Engineer: The target here is a PepSY domain-containing protein from Hyphomicrobiales, and the binder is a nanobody. The target sequence, possibly one domain of the full protein, is: MPVPRITTALILLGCLVAPGQASLGADRSPRACLTRAEQRDAIAERKAIPLAAAIKLLRERGRRGEVVRADLCKRDDKLVYELTLLGRNGKVARVEIDAGNGEPISGL
The nanobody we start from is: QVQLVESGGGLVQPGRSLRLSCAASGYTLGGGYLAWYRQAPGKQRELVASIDYDGSTKYADSVKGRFTISRDNGKNTVYLQMNSLKPEDTAVYYCNVNSTDYWGQGTQVTVSS

Predicted complex (target, then binder):
């Protein structure tokens, strides 16, 4: 038994602008790399495995080359080792390793 | 989406043994830090056992010599072998990886005569 409503009346919603959750300049998690002290803390707190352990696991998967740069960086909700490898032929490769478990994320 | 599922709990008499399992999905355990925690009613959650990337282990004093943590990366699973169980071991047991906020539902262990 509906009530007839020809209320084209205006729900003039027009300006209920809740100042919302303005994400004001969405900080889309630019990669933040840890300082040396922060790296030590992350390893001590067991949030990251030591760099040497990560490299050892990488070698066991057959990845070769000299590690010439290593950074521990925050990516979204996890820590990532970002490695730069120099091959015997002078080629440079980037490898990323999940610092929590030593598993590769990307890399040539 | 990491999911941890604990199992192997139950009701047992003092002096008996249980083996808990924690299977992970959505995440490879790998060389990560793994731990078992427990929480008895009205108490804070406490660390029971942990295993580090190099296989070294650590135990709470109350369980040392009776409990053994191990991992099987082929099954993506961590275990807790619990021998010589005592009534004070009664708790919900949880596994945890890398000291994160990811918690499973836990498995109840009740030791009662």
């Amino acid at each position: 038994m509906p009530v007839p409503r020809i209320t084209t009346a205006l729900i003039l919603l027009g300006c209920l602008v809740a100042p919302g959750q303005a994400s004001l300049g969405a900080d889309r998690s630019p990669r933040a790399c840890l300082t040396r002290a922060e790296q030590r803390d992350a390893i001590a707190e067991r949030k990251a495995i030591p760099l040497a352990a990560a490299i050892k696991l990488l070698r066991e998967r057959g990845r070769r080359g000299e590690v010439v740069r290593a950074d521990l960086c925050k990516r979204d909700d996890k820590l990532v080792y970002e490695l730069t490898l120099l091959g015997r032929n002078g080629k440079v490769a980037r490898v990323e390793i999940d610092a929590g478990n030593g598993e590769p994320i990307s890399g040539l | 989406q990491v999911q941890l599922v604990e199992s192997g709990g139950g009701l047992v008499q003092p002096g008996r043994s249980l083996r808990l399992s924690c299977a992970a999905s959505g995440y490879t355990l790998g060389g990560g830090y793994l731990a078992w925690y427990r929480q008895a009613p009205g108490k804070q959650r406490e660390l029971v056992a942990s295993i580090d990337y190099d296989g070294s282990t650590k135990y709470a004093d109350s369980v040392k010599g009776r409990f053994t943590i191990s991992r099987d990366n082929g099954k993506n699973t961590v275990y807790l072998q619990m021998n010589s169980l005592k009534p004070e071991d009664t708790a919900v047991y949880y596994c945890n990886v890398n000291s994160t906020d990811y918690w499973g539902q836990g498995t109840q262990v009740t030791v009662s005569s």
Both chains are numbered sequentially, so these aren't antibody-scheme numbers. How does the starting design sit?

Analyst: All three of its variable loops touch the target. In the first, Tyr27 packs against target Asn101, Thr28 makes a backbone hydrogen bond to Asn101 and lies against target Glu103, Gly31 shares a backbone-to-backbone hydrogen bond with Asn101, and Tyr33 rests on target Arg46. In the second, Asp52 forms a salt bridge with Arg46, while Tyr53 packs on target Ile49, Pro50 and Ala53. In the third, the side chain of Asn98 hydrogen-bonds to the backbone of target Gly100, and that of Ser99 to the backbone of target Glu45. The structures and the binding outcomes we discuss are all computed; nothing here has been measured.

Engineer: The first mutant carries Gly31Leu, in the first loop. What happens?

Analyst: Gly31 has no side chain, so it offers the target only its backbone bond to Asn101. With leucine there, the modelled interaction gets much stronger, and the mutant becomes the running best. Leu31 keeps the backbone bond and adds packing on target Ile49 and Leu57. The likely reason is that a greasy side chain now meets greasy target residues. Ser99 also gains a backbone hydrogen bond to target Lys47.

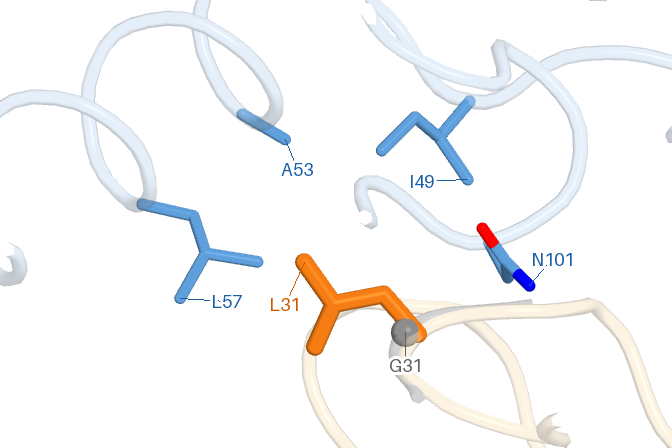
Close-up of Gly31Leu with target residues Ile49, Ala53, Leu57 and Asn101; the old side chain is gray, the new one orange and the target's residues blue. Only one of the repeated predictions is pictured each time, with dashes for its possible hydrogen bonds; the text goes by what most predictions agree on, which may be fewer bonds.

Engineer: On top of that, take Asn98Gln in the third loop. It's the same amide on a longer side chain.

Analyst: Asn98 packs on target Gly100 and hydrogen-bonds to its backbone. The glutamine mutant is expected to be a weaker binder, so asparagine stays. Gln98 still packs on Gly100 but no longer makes the hydrogen bond, and Ser99 loses its backbone bond to Lys47. The extra length probably places the amide less well.

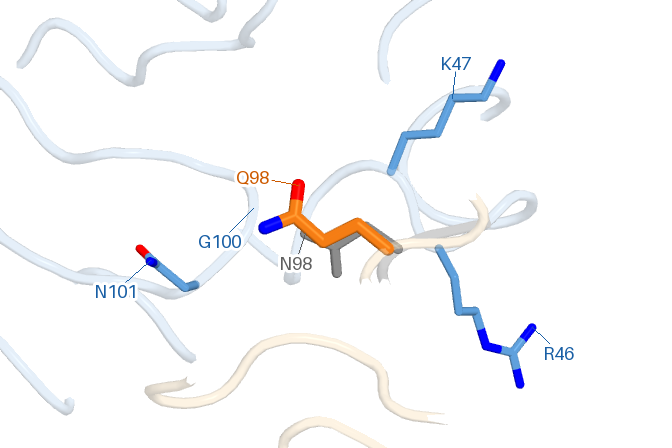
Close-up of Asn98Gln with target residues Arg46, Lys47, Gly100 and Asn101.

Engineer: Next is Gly30Val, right beside the new leucine.

Analyst: Gly30 only grazes target Asn101 and Glu103. Putting valine there makes the modelled interaction much weaker, and the running best is unchanged. Val30 itself has just a slight contact with Glu103. The changes around it are mixed: Tyr27's side chain gains a hydrogen bond to the backbone of Asn101, while Leu31 loses its backbone bond to Asn101 and Ser99 its bond to Lys47. Perhaps the added bulk disturbs how this loop lies on the target.

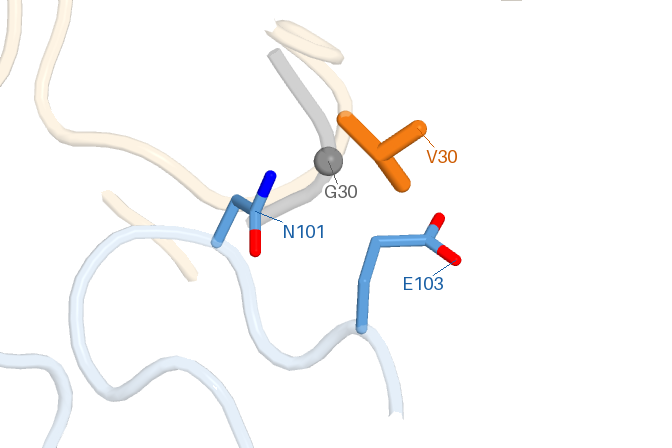
Close-up of Gly30Val with target residues Asn101 and Glu103.

Engineer: What about Tyr33His, still in the first loop?

Analyst: Tyr33 lies against target Arg46. With histidine, the predicted binding is about the same, and since that is no improvement, tyrosine is kept. His33 also packs on Arg46, which fits one aromatic ring standing in for another. Elsewhere, the binder's Lys58 comes close to Arg46, a pairing of like charges, and Ser99 loses its bond to Lys47.

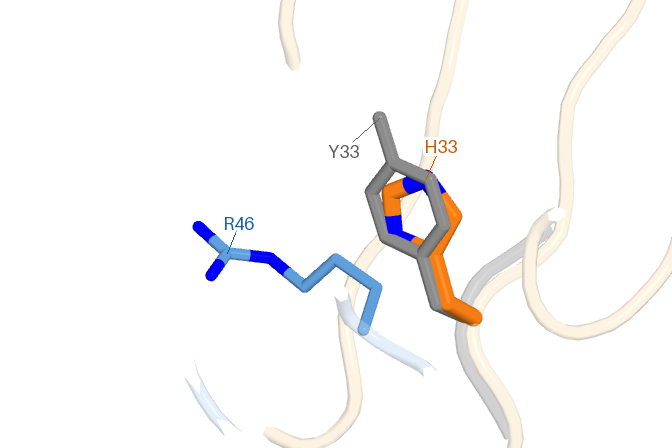
Close-up of Tyr33His with target residue Arg46.

Engineer: Then Gly32Arg, which puts a long, positively charged side chain between Leu31 and Tyr33.

Analyst: Gly32 makes only marginal contact with target Gly100 and Asn101. The arginine mutant is expected to be a much weaker binder, and it's dropped. That happens even though Arg32 forms a salt bridge with target Asp98 and packs on Gly100 and Asn101. The whole binder shifts, Tyr27 comes off Asn101, and Asn98 swaps its packing on Gly100 for a hydrogen bond to the backbone of Arg46. One plausible reading is that so large a side chain can't be housed without moving the binder.

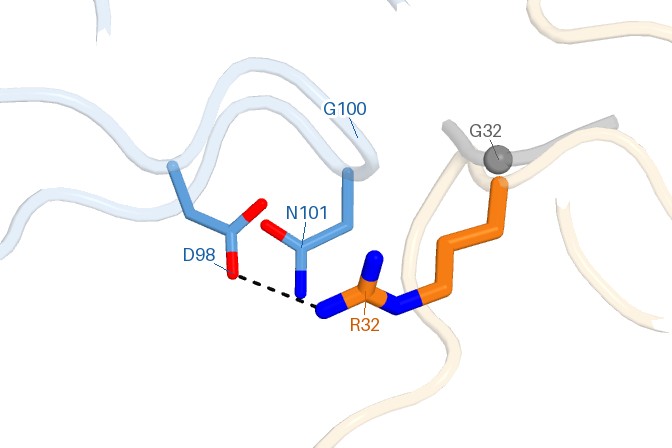
Close-up of Gly32Arg with target residues Asp98, Gly100 and Asn101.

Engineer: Leu29Asp trades a greasy residue for a charged one. How does it do?

Analyst: Leu29 has little to do with the target directly, just a faint contact with Asn101. Even so, the modelled interaction gets much weaker with aspartate, and leucine remains. The prediction doesn't settle on a reliable placement for this mutant, so there are no new contacts to interpret. A negative charge may simply be a poor replacement for a greasy side chain here, perhaps because leucine supports the loop from within.

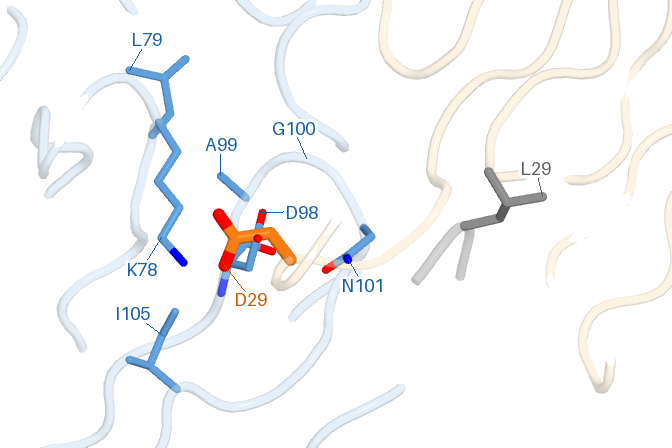
Close-up of Leu29Asp, laid onto the earlier design's pose, with target residues Lys78, Leu79, Asp98, Ala99, Gly100, Asn101 and Ile105.

Engineer: Back to the third loop for Ser99Tyr, a small residue replaced by a large aromatic one.

Analyst: Ser99 is well used: its side chain hydrogen-bonds to the backbone of Glu45, and its own backbone bonds to Lys47. The tyrosine mutant is predicted to bind far more weakly, so serine stays in place. Tyr99 does find partners, packing on target Lys47, Lys78, Leu79 and Gly100 and hydrogen-bonding to the backbone of Leu79. But the pose moves, and Asn98 loses its packing on Gly100. The size of the ring is the likely cause.

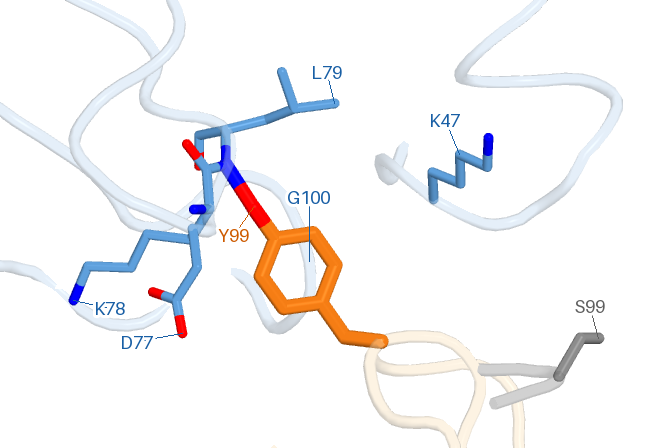
Close-up of Ser99Tyr, with the old binder laid onto the new pose, and target residues Lys47, Asp77, Lys78, Leu79 and Gly100.

Engineer: Now the second loop, with Tyr53Met. Methionine is greasy and flexible but has no ring.

Analyst: Tyr53 covers target Ile49, Pro50 and Ala53. Swapping it for methionine leaves a much weaker modelled interaction, and the running best holds. No dependable pose comes out, so the contacts can't say what failed. It may be that this greasy patch needs the broad face of an aromatic ring.

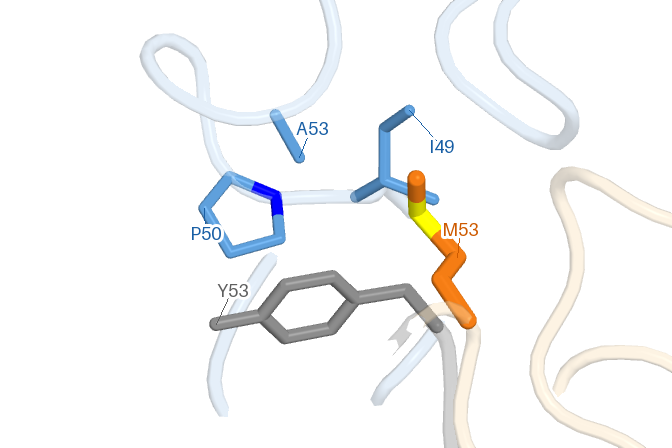
Close-up of Tyr53Met, laid onto the earlier design's pose, with target residues Ile49, Pro50 and Ala53.

Engineer: Position 29 again, this time Leu29Tyr.

Analyst: The leucine being replaced has the same slight contact with Asn101 as before. The outcome is a much weaker predicted binder, and the substitution is not kept. Again the model gives no trustworthy placement. Tyrosine is uncharged, so charge can't be the whole story at this position; its larger size may not fit where leucine sits.

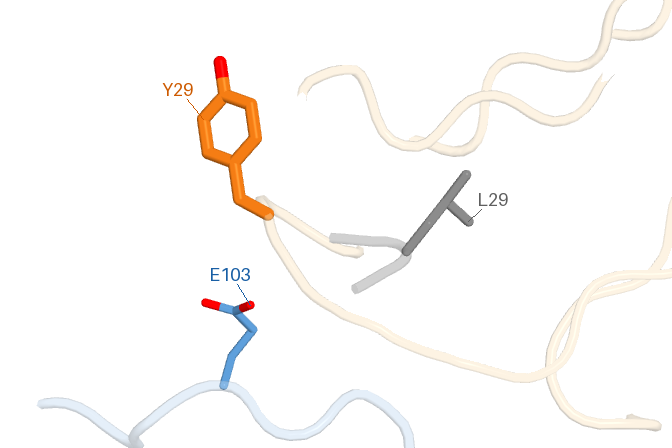
Close-up of Leu29Tyr, laid onto the earlier design's pose, with target residue Glu103.

Engineer: And Gly32Leu? A leucine is in the running best right next door.

Analyst: Gly32 lightly touches Gly100 and Asn101, nothing more. Leucine here is expected to make a much weaker binder, and glycine is retained. The predicted pose is too uncertain to read contacts from. As with arginine, the simplest guess is that this spot has no room for a sizeable side chain.

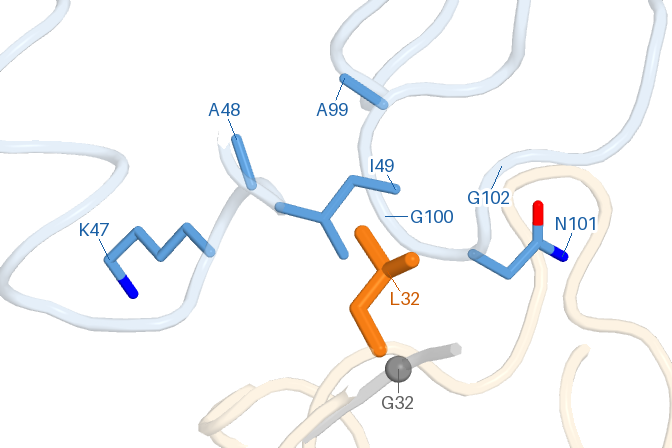
Close-up of Gly32Leu, laid onto the earlier design's pose, with target residues Lys47, Ala48, Ile49, Ala99, Gly100, Asn101 and Gly102.

Engineer: The same position with a polar ring, then: Gly32His.

Analyst: The starting point is that same light touch on Gly100 and Asn101. The modelled interaction again gets much weaker, and glycine stays. There is no confident placement to examine. Charged, greasy and polar-ring replacements have now all done badly, which points to bulk rather than any one chemistry.

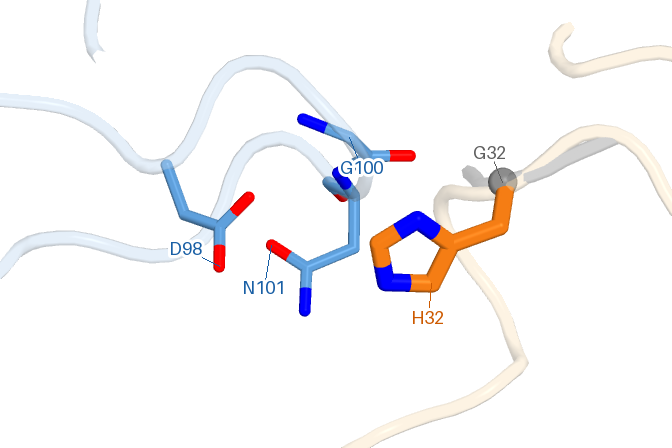
Close-up of Gly32His, laid onto the earlier design's pose, with target residues Asp98, Gly100 and Asn101.

Engineer: Thr28Asn looks like a modest change, one small polar residue for another.

Analyst: Thr28 makes a backbone hydrogen bond to Asn101 and packs on Glu103. Despite the modest chemistry, the asparagine mutant is predicted to be a far weaker binder, and threonine is kept. The pose can't be trusted, and nothing in the contacts explains why so small a change costs so much.

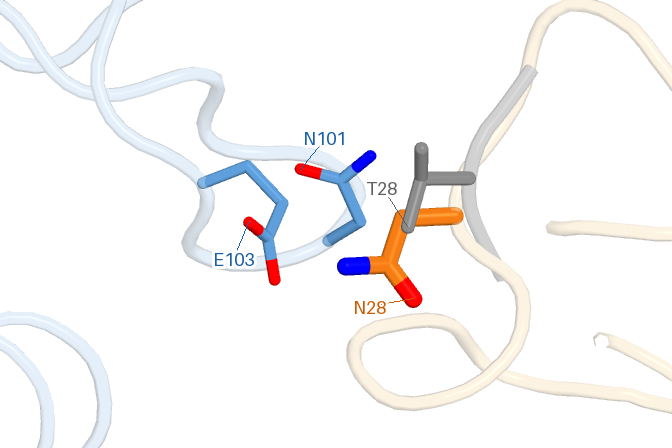
Close-up of Thr28Asn, laid onto the earlier design's pose, with target residues Asn101 and Glu103.

Engineer: In the second loop, Asp52Leu removes a charge that faces Arg46.

Analyst: Yes, Asp52 holds target Arg46 through a salt bridge and packs against it. With leucine, the modelled interaction is much weaker, so aspartate remains in the running best. No reliable pose emerges. Leucine can't form a salt bridge, and that loss probably matters, with nothing visible to make up for it.

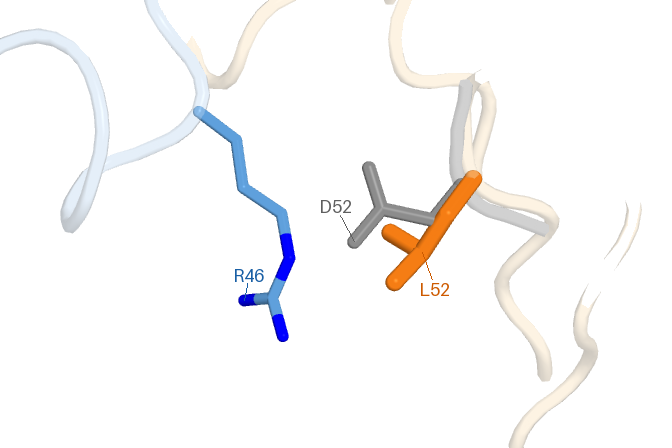
Close-up of Asp52Leu with target residue Arg46.

Engineer: Tyr33Gly strips the side chain away entirely. Does that position need one?

Analyst: Tyr33 packs on Arg46, as histidine also did. Glycine is expected to give a much weaker binder, and tyrosine stays. The mutant has no confident pose, but the likely reason is plain enough: glycine has no ring to lay against Arg46.

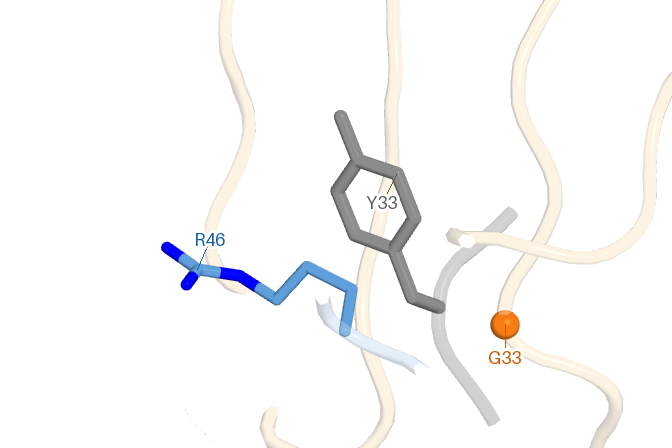
Close-up of Tyr33Gly, laid onto the earlier design's pose, with target residue Arg46.

Engineer: Leu31Ser goes back to the first substitution and swaps the greasy side chain for a small polar one.

Analyst: Leu31 packs on Ile49 and Leu57 and shares the backbone bond with Asn101. The serine mutant is a weaker predicted binder, though the drop is smaller than many we've discussed, and leucine is kept. Ser31 retains the backbone bond but not the packing, which suggests the greasy contact is what leucine contributes. Nearby, Asn98 gains a side-chain hydrogen bond to the backbone of Arg46, and Ser99 loses its bond to Lys47.

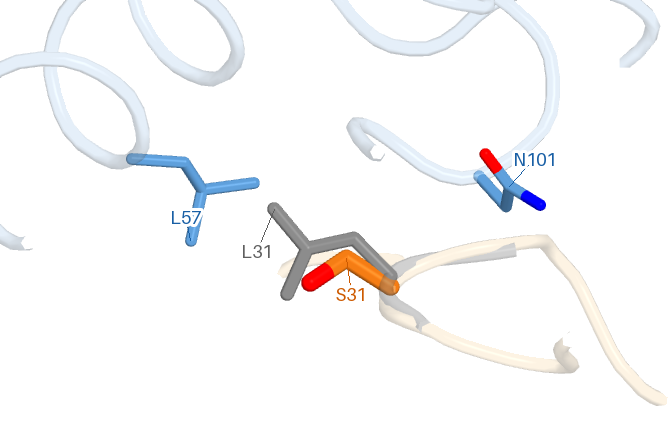
Close-up of Leu31Ser, with the old binder laid onto the new pose, and target residues Leu57 and Asn101.

Engineer: What does Tyr27Arg do, at the start of the first loop?

Analyst: Tyr27 packs on target Asn101. Replacing it with arginine leaves the predicted strength essentially level, so the running best keeps its tyrosine. Arg27 gives up that packing and forms a salt bridge with target Asp98, a fair trade by the look of it. Asn98 also gains a hydrogen bond to the backbone of Arg46, while Ser99 loses its bond to Lys47.

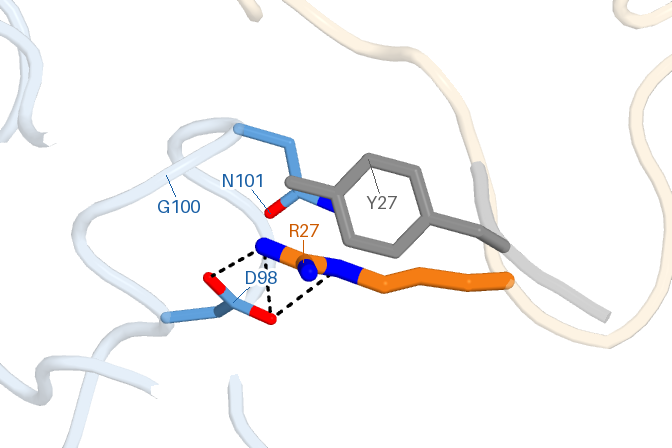
Close-up of Tyr27Arg with target residues Asp98, Gly100 and Asn101.

Engineer: Position 52 once more, now Asp52Trp.

Analyst: The salt bridge to Arg46 is again what's at stake. This time the modelled interaction gets stronger, and the tryptophan mutant becomes the running best. Trp52 packs on target Ile43, Arg46 and Pro50. The salt bridge is gone, but the large aromatic surface seems to more than repay it. Since leucine failed here, being greasy is evidently not enough; size and aromaticity probably count.

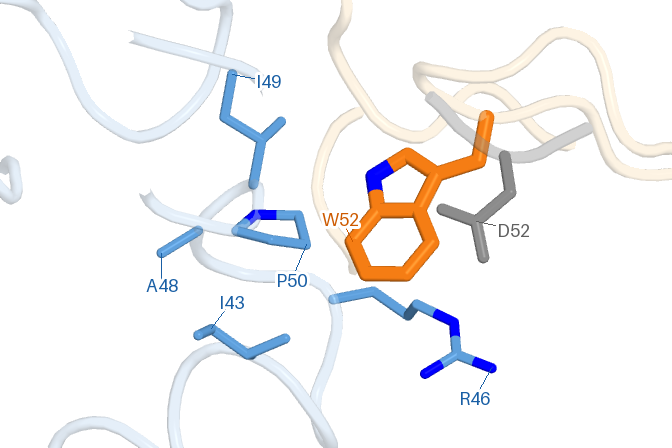
Close-up of Asp52Trp with target residues Ile43, Arg46, Ala48, Ile49 and Pro50.

Engineer: With Trp52 in place, try Leu29Thr.

Analyst: Leu29 still has only its slight contact with Asn101. Threonine makes the modelled interaction much weaker, and leucine stays. The pose is unreliable, so the contacts don't show why. Threonine is smaller and more polar, and may fill leucine's place poorly.

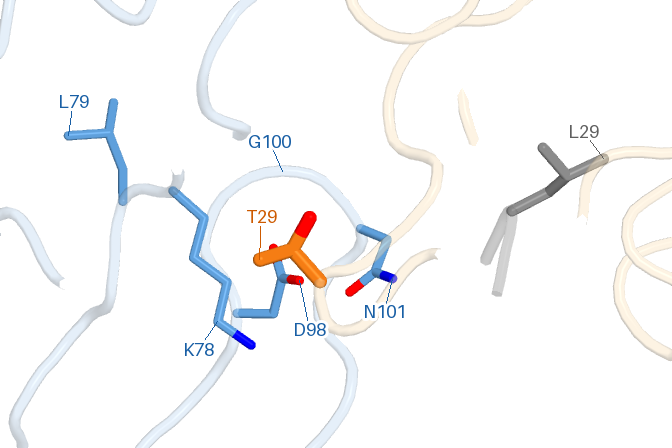
Close-up of Leu29Thr, laid onto the earlier design's pose, with target residues Lys78, Leu79, Asp98, Gly100 and Asn101.

Engineer: And Tyr27Asp, which puts a negative charge where arginine was tried?

Analyst: Tyr27 is packing on Asn101 as before. Aspartate is expected to produce a much weaker binder, and tyrosine is kept. No confident pose is available, but charge offers a sensible explanation: target Asp98 is within reach of this position, as arginine showed, and two negative charges repel.

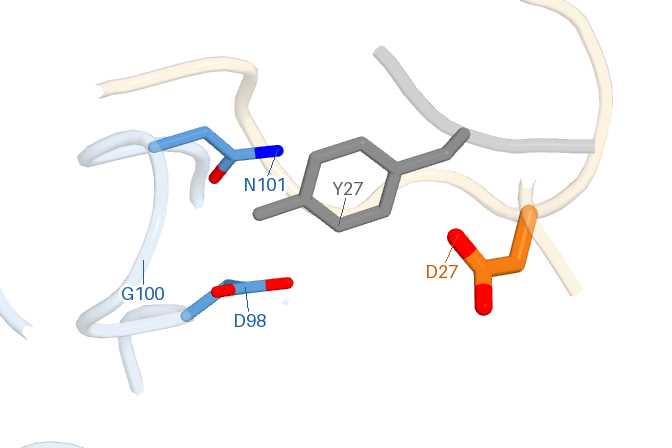
Close-up of Tyr27Asp, laid onto the earlier design's pose, with target residues Asp98, Gly100 and Asn101.

Engineer: So which design stands at the end?

Analyst: The best overall is the starting nanobody with Gly31Leu and Asp52Trp, and it is expected to be a much stronger binder than the start. Its sequence is: QVQLVESGGGLVQPGRSLRLSCAASGYTLGLGYLAWYRQAPGKQRELVASIWYDGSTKYADSVKGRFTISRDNGKNTVYLQMNSLKPEDTAVYYCNVNSTDYWGQGTQVTVSS
Its interface is predicted with confidence. Leu31 packs on Ile49 and Leu57, Trp52 on Ile43, Arg46 and Pro50, and Tyr53 on Ile49, Pro50 and Ala53. Tyr27, Thr28, Tyr33 and Ser99 keep the roles they have in the running best, and Asn98 packs on Gly100, without the side-chain hydrogen bond of the starting model.

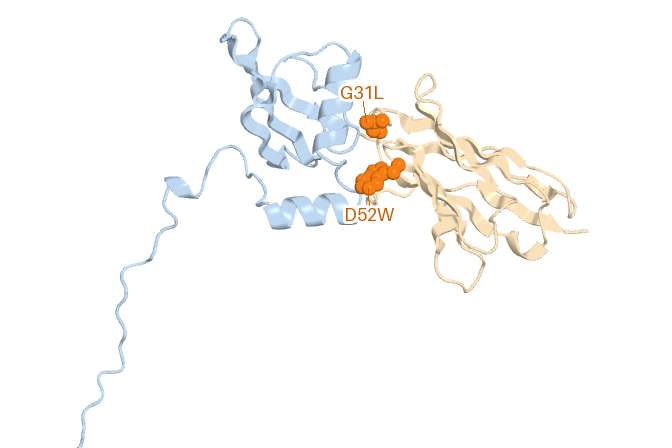
The whole final complex, target pale blue and binder pale orange, with the side chains that differ from the start as orange spheres.

Engineer: What does this target want from a binder, then?

Analyst: The predictions favor greasy and aromatic side chains over the patch formed by target Ile43, Ile49, Pro50, Ala53 and Leu57. Position 31 wants a greasy residue such as leucine, and serine falls short. Position 52 does best with tryptophan; aspartate is workable through its salt bridge, and leucine is poor. At 53, tyrosine is favored over methionine, the only alternative tried.

Around Arg46, position 33 wants an aromatic ring, with tyrosine and histidine about equal and glycine poor. Near Asp98, position 27 accepts tyrosine or arginine, but a negative charge is best avoided.

In the third loop, the predictions favor keeping Asn98 over the longer glutamine, and a small serine at 99 over a bulky tyrosine. In the first, glycine is favored at 30, where only valine was tried, and more firmly at 32, where arginine, leucine and histidine all fared badly. Leu29 and Thr28 are also best left alone. Leu29 barely meets the target, yet aspartate, tyrosine and threonine all weaken the predicted binding, and the contacts don't establish why. The same doubt hangs over Thr28, where asparagine is the only replacement tested.